# An antibody Fv against the Holliday junction resolvase RuvX

The target was RuvX from the Cyanobacteriota/Melainabacteria group. Every structure and binding effect described here was computed, not measured.

Target sequence: MILAIDPGKDKTGLAVLDEKAAIIDKLVVFARNLPATIQEYTKKHSITEVVIGQSAAGQILAKKLQAESSNIKLSFVSEKNSSLEARQRYWQENKPRGLWKLIPSSLRIPPVPVDDWAAVILGERHLKG

Starting design: VH: QVQLLESGAELARPGASVKLSCKASGYTFTNLEMQWVRQRPGQGLEWIGAILPLVGTTRYSQKFKGKATLTADTSSSTASMQLSSLASEDSAVYYCARFKRAMDYWGQGTSVTVSS VL: DIQMTQSPSSLSASLGGKVTITCKANQDVDKDVAWYQHKPGKGPRLLIYYASRLGSGISSRFSGSGSGRDYSFSISNLEPEDAATYYCLQNRTLTATFGGGTKLEIK

Modelled complex:
């Protein structure tokens, strides 16, 4: 399995995907809780690789993880348009109802954070490429 | 069309240093580890170490700490390994390999010969 | 570093046959085992990763299995091109470790 991470300033998306890109778990956490959550997931799941968005926040996280744990193999992936794709993916999985249907898909802002869907997108990009 | 092109054969004297290069194409070089492996004549494969080019972090086999130094130049998509204090046992073929869940693409190998 | 004990060190088999190669780790490697084919003058080739998954473009004649410390790799319906040296690799820890290799000859 892989652990995909969409690092953010306040919130971070996490996703666990298997080698067929099936979603095993996904979650939004506060950035301050991220190290403990990663440690829990890498011990609890058979994580063979951690995939991180290539932003400045992602690079800082990668350096920290390799300094703290040498058993984690890391890769980066492009974050280009990942927020837009995460919004689109949210509405595909949570089809709009009522007046939401009247708003064009490009203007519909999900009512909940979709950082976990952004992490899913990053994991899928890695597994595809 | 992932390709890893390694530098040419090296002949060195004991105690010298050599620098091997591995030029990557066909993927985003910065995002994936480059790993290094060697094979001494008549011996099996030995894992040397890995570098994550975007951040420059490295991992080494205990045997090769102090022997090998891994670097990466992101502007030229080139990974390099410097071998120091060469001895006859360092005569081998050295491979670079891209890591994505496993070492899925490999260079053709660089022969290093250490002779007096 | 984790030790990988690969056996046999060499074997010979007939075209169309089947061979099985084993690797035993000295501690649990949680299926983080890959199998490589190596021919002289060429770079190694990934066959199997995560104990049982086929590499990209690899024939289903190659297979792998195992868990914990014990792993096996098989080639069915042997072809002349299968003459090579085969290696297991554990990648669970910071430092990856190859098995000693198995030289396969095709009669």

Numbering runs sequentially along each chain. Antibody residues are marked heavy or light, and all others belong to RuvX.

In the starting model, heavy Asn31 paired backbone to backbone with strand residue Phe76 and hydrogen-bonded to Gln54. Heavy Leu52, Leu54 and Val55 gathered around Phe76, while CDR-H3 reached Lys73 and the C-terminal end. Light Asp32 formed a salt bridge with Lys73, and light Arg53 formed one with Glu19. Each mutant was compared with the parent sequence, meaning the best design up to that point.

## The Phe76 patch and the C-terminus

Heavy Val55→Ile ranked about level with the parent sequence. Valine in this CDR-H2 position lay against Gln59, Lys63 and Phe76. Isoleucine kept those neighbours and also reached Ala62, so the extra methyl group seemed to fit without adding much. Valine was retained.

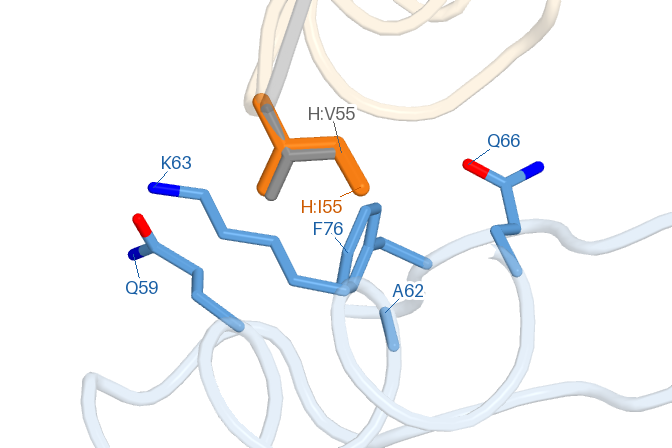
Heavy Val55→Ile beside Gln59, Ala62, Lys63 and Phe76, with the old side chain gray, the new one orange and target residues blue. Each close-up shows one of several predicted models, with close polar atoms joined by dashes; the description keeps to bonds found in a majority of the models.

Heavy Lys100→Arg left the ranking essentially unchanged. In CDR-H3, lysine hydrogen-bonded to the backbone of His126 and Gly129, whereas arginine bonded to that of His126 and Leu127. Both cations suit the carbonyls exposed at a helix end. Light Arg53 also lost its salt bridge, and the mutation was not kept.

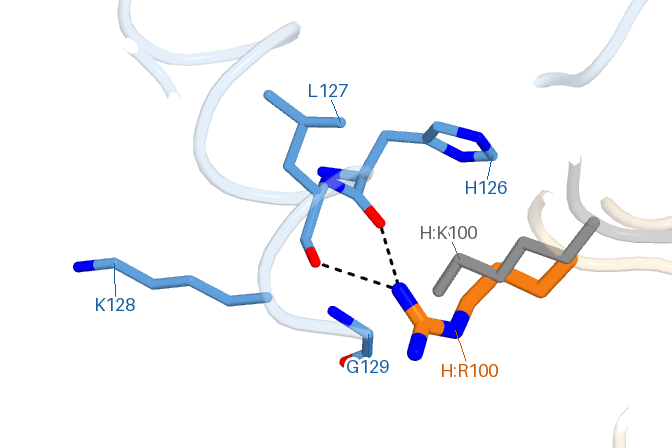
Heavy Lys100→Arg with target residues His126 to Gly129.

## CDR-L2 and CDR-L3

Light Tyr50→Thr made no appreciable difference to the ranking. The CDR-L2 tyrosine had rested on Thr48, while the shorter threonine only grazed Glu19, and the light Arg53 salt bridge again disappeared. Neither contact appeared essential, but tyrosine stayed.

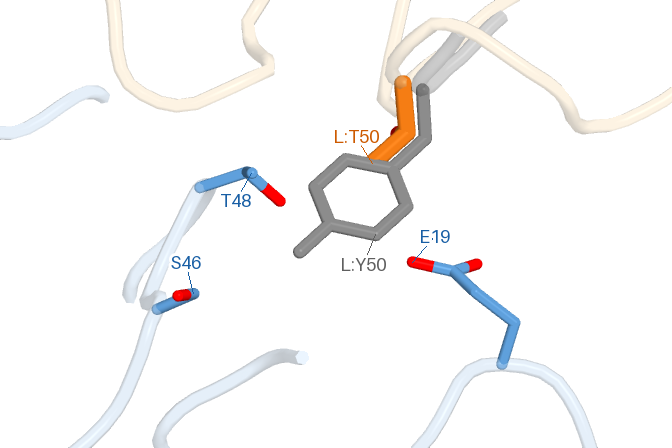
Light Tyr50→Thr near Glu19, Ser46 and Thr48.

Light Leu94→Ala ranked better and became the parent sequence. Both residues touched Ser70 and made a backbone hydrogen bond to Asn71, so the contacts did not explain the gain. Possibly a small side chain let CDR-L3 sit more easily against this polar loop.

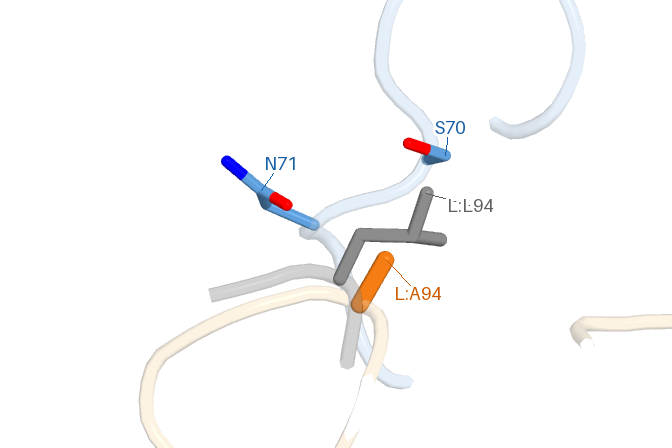
Light Leu94→Ala beside Ser70 and Asn71.

## CDR-H1, CDR-H3 and the Glu19 loop

Heavy Asn31→Leu/Lys100→Ser was predicted to destabilize the complex severely and was discarded. No reliable binding geometry emerged. Leucine could not reproduce the asparagine side chain's hydrogen bonding near Gln54, and serine lacked the reach and charge that lysine brought to the C-terminus. Either loss, or both, could have been responsible.

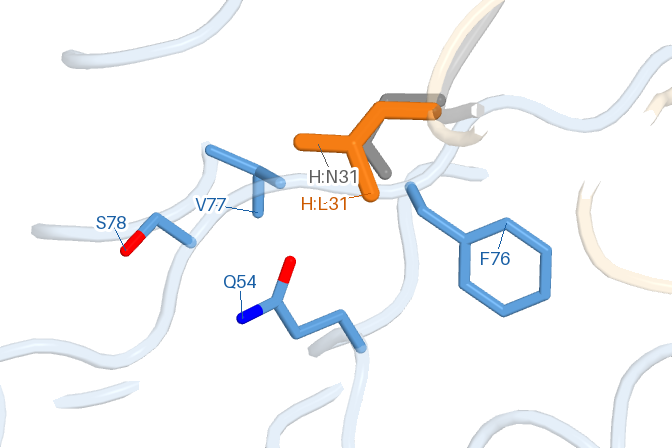
Heavy Asn31→Leu with Gln54, Phe76, Val77 and Ser78.

Heavy Leu32→Ala/light Arg53→Glu ranked far below the parent sequence, and its placement on RuvX was uncertain. Heavy Leu32 had only brushed Ser75 and His126, though it may have supported CDR-H1. Light Arg53 had paired with Glu19, close to Lys20, and reversing its charge could have introduced repulsion from Glu19. The two effects could not be separated, and neither mutation was kept.

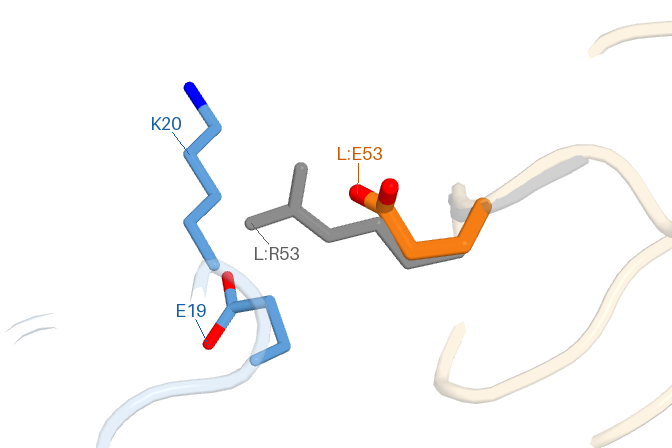
Light Arg53→Glu near Glu19 and Lys20, with the mutant laid onto the parent's pose.

Heavy Arg101→Tyr also ranked far worse, leaving no dependable model of the complex. The arginine had made only glancing contact with Glu49 and Leu127, too little to explain such a drop. Its charge near Glu49, or its flexibility within CDR-H3, may have mattered, and it was retained.

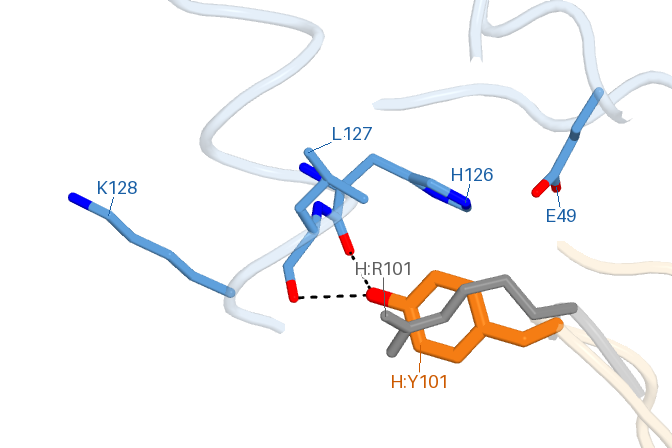
Heavy Arg101→Tyr with Glu49, His126, Leu127 and Lys128.

## Around Lys73 and Phe76

Light Asn91→Phe was predicted to destabilize the complex and was dropped. The backbone hydrogen bond from this position to Lys73 survived, but its packing there was lost, as was the salt bridge from light Asp32. New hydrogen bonds from heavy Arg101 and light Thr93 did not compensate. The ring may have disturbed the polar surroundings of the lysine.

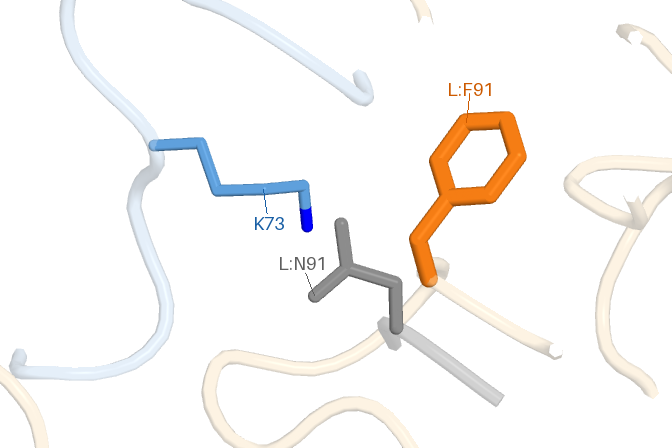
Light Asn91→Phe beside Lys73.

With heavy Leu54→Ile, the design ranked worse, so leucine stayed. Both isomers contacted Gln54, Gln59 and Phe76, but neighbouring heavy Val55 lost touch with Phe76. Branching closer to the backbone may have shifted the tip of CDR-H2.

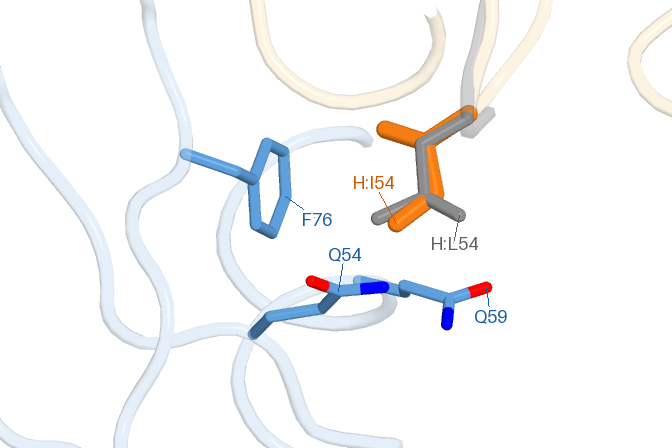
Heavy Leu54→Ile among Gln54, Gln59 and Phe76.

Heavy Glu33→Arg was predicted to stabilize the complex and joined light Ala94 in the parent sequence. The CDR-H1 glutamate had scarcely reached Leu74, whereas arginine lay against Lys73. Charge pairing could not explain this, since both are positive, but a wider adjustment might. Heavy Arg59 and Arg101 gained hydrogen bonds to the backbone of Ser70 and Leu127, respectively, and light Arg92 settled on Thr48, although light Ala94 lost its contacts with Ser70 and Asn71.

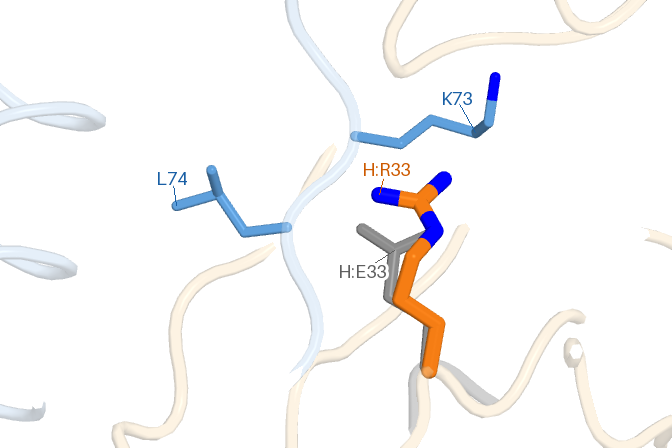
Heavy Glu33→Arg beside Lys73 and Leu74.

## The Ser46–Thr48 loop

Light Arg92→Trp ranked below the parent sequence and was set aside. Tryptophan still covered Thr48 but lost arginine's hydrogen bond to the Ile47 backbone, and light Thr93 came away from Asn71. Heavy Arg59 gained a bond to the Ser69 backbone. The loop seemed to favor a flexible hydrogen-bond donor over aromatic bulk.

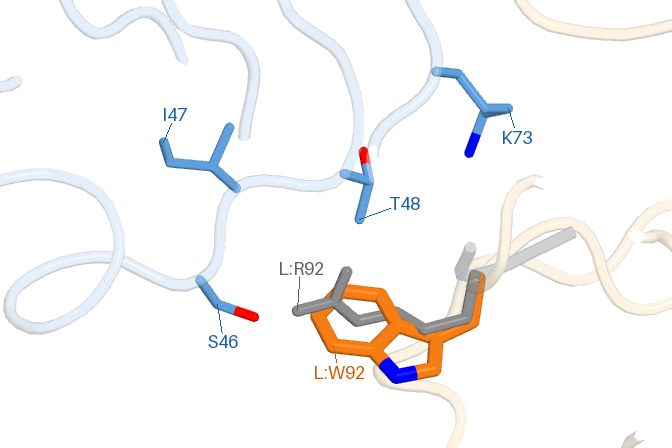
Light Arg92→Trp with Ser46, Ile47, Thr48 and Lys73.

## CDR-H3 and the flanking loops

Heavy Leu32→Ser/Phe99→Lys was predicted to be strongly destabilizing and was not kept. Serine made no consistent contact with RuvX, and lysine put a positive charge beside Lys73, where phenylalanine had packed. Heavy Lys100 lost its bond to Gly129, and light Asn91 its packing on Lys73. Repulsion was a plausible cause, but so was the loss of heavy Leu32.

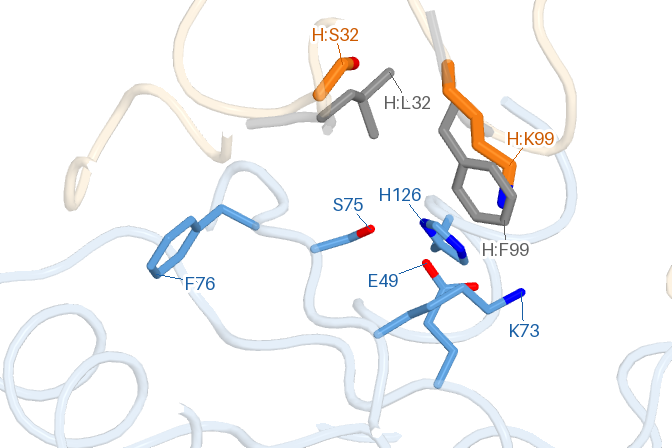
Heavy Leu32→Ser/Phe99→Lys with Glu49, Lys73, Ser75, Phe76 and His126.

Heavy Arg59→Gln/Lys100→Arg ranked better, and both mutations entered the parent sequence. In CDR-H2, glutamine kept a hydrogen bond to Gln66 but gave up arginine's bonds to the Gln66 and Ser70 backbone. Heavy Arg100 bonded to the backbone of His126 and Leu127, where lysine had held only Gly129, and light Ala94 gained contact with Lys73. Heavy Lys100→Arg alone had been neutral in an earlier background, so the gain could have come from the glutamine, the changed context or the combination.

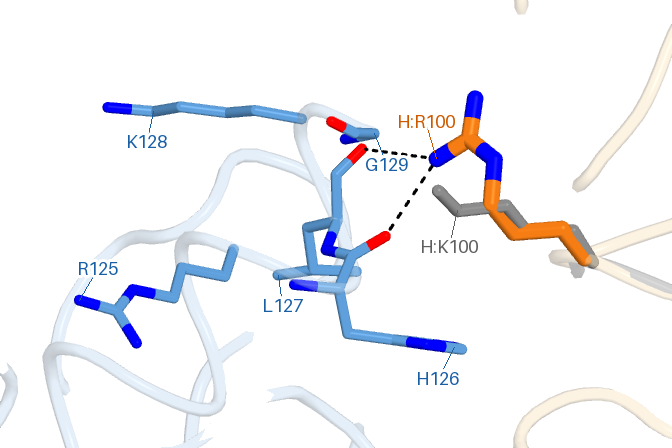
Heavy Lys100→Arg with target residues Arg125 to Gly129.

For heavy Phe99→Glu, the ranking hardly moved. Glutamate exchanged the ring's packing on Lys73 for a faint contact and formed no salt bridge. General charge attraction may have offset the lost packing. Phenylalanine remained.

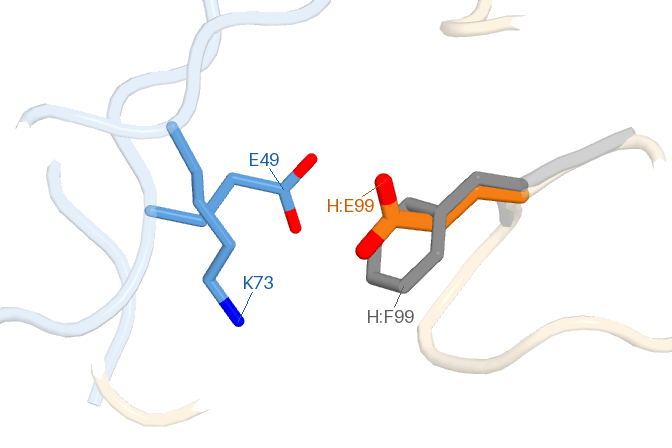
Heavy Phe99→Glu near Glu49 and Lys73.

Heavy Phe99→Leu/light Ala94→Glu ranked far worse and was rejected. Leucine hardly reached Lys73. Glutamate lay against Asn71 and Ile72, without alanine's backbone bond to Asn71 or its contact with Lys73. Heavy Arg100 lost its bond to Leu127, and light Arg92 its bond to Ser46, although heavy Thr57 bonded to Gln66. Crowding at light position 94 would fit the earlier preference for alanine, but neither mutation was tested alone.

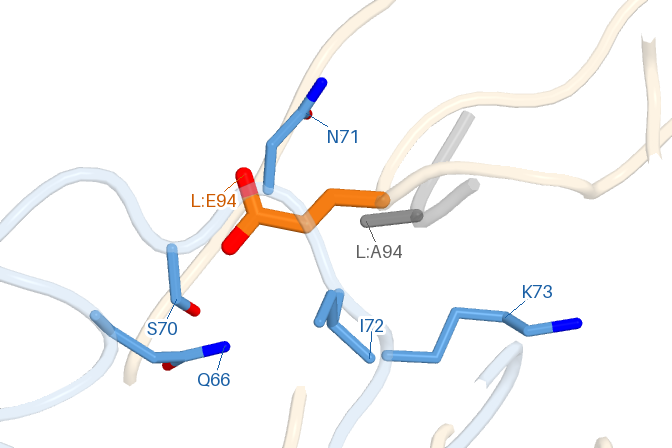
Light Ala94→Glu with Gln66 and target residues Ser70 to Lys73.

## The resulting design

The best design carried heavy Glu33→Arg/Arg59→Gln/Lys100→Arg and light Leu94→Ala. It ranked far better than the start, and its interface was predicted with confidence.

Final sequence: VH: QVQLLESGAELARPGASVKLSCKASGYTFTNLRMQWVRQRPGQGLEWIGAILPLVGTTQYSQKFKGKATLTADTSSSTASMQLSSLASEDSAVYYCARFRRAMDYWGQGTSVTVSS VL: DIQMTQSPSSLSASLGGKVTITCKANQDVDKDVAWYQHKPGKGPRLLIYYASRLGSGISSRFSGSGSGRDYSFSISNLEPEDAATYYCLQNRTATATFGGGTKLEIK

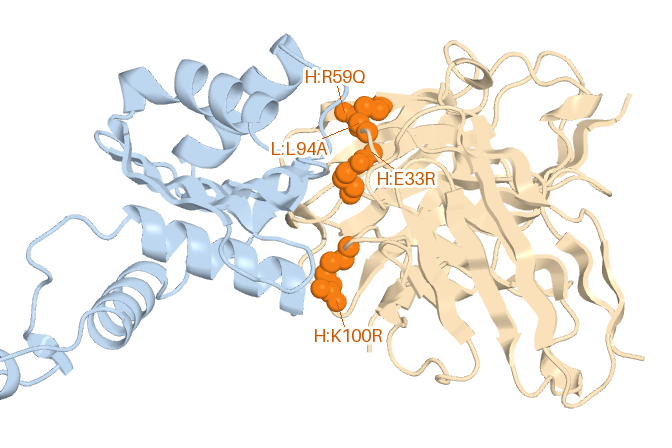
The whole final complex, with RuvX pale blue, the antibody pale orange and side chains that differ from the start as orange spheres.

## What the predictions favor against RuvX

Around Phe76, the predictions favored aliphatic packing from heavy Leu52, Leu54 and Val55, with heavy Asn31 pairing with the strand and bonding to Gln54. Heavy position 55 tolerated isoleucine, but position 54 preferred leucine. Neutral, polar heavy Gln59 met Gln66, and the C-terminal backbone suited long cationic donors, supplied by heavy Arg100 and Arg101.

Lys73 was held by acidic light Asp32, the backbone of light Asn91 and packing from heavy Phe99, where glutamate was also tolerated. Nearby, the models favored small light Ala94 against Asn71, and hydrogen bonding from light Asp30 and Arg92 at the Ser46–Thr48 loop. Arginine outranked glutamate at heavy position 33, perhaps indirectly, since it was not among the final model's main contacts.

The predictions argued against aromatic replacements at heavy 101, light 91 and light 92. Shrinking heavy Leu32 or position 100, making heavy 31 hydrophobic, placing lysine or leucine at heavy 99, and introducing glutamate at light 53 or 94 also warrant caution, although these were only tried in pairs.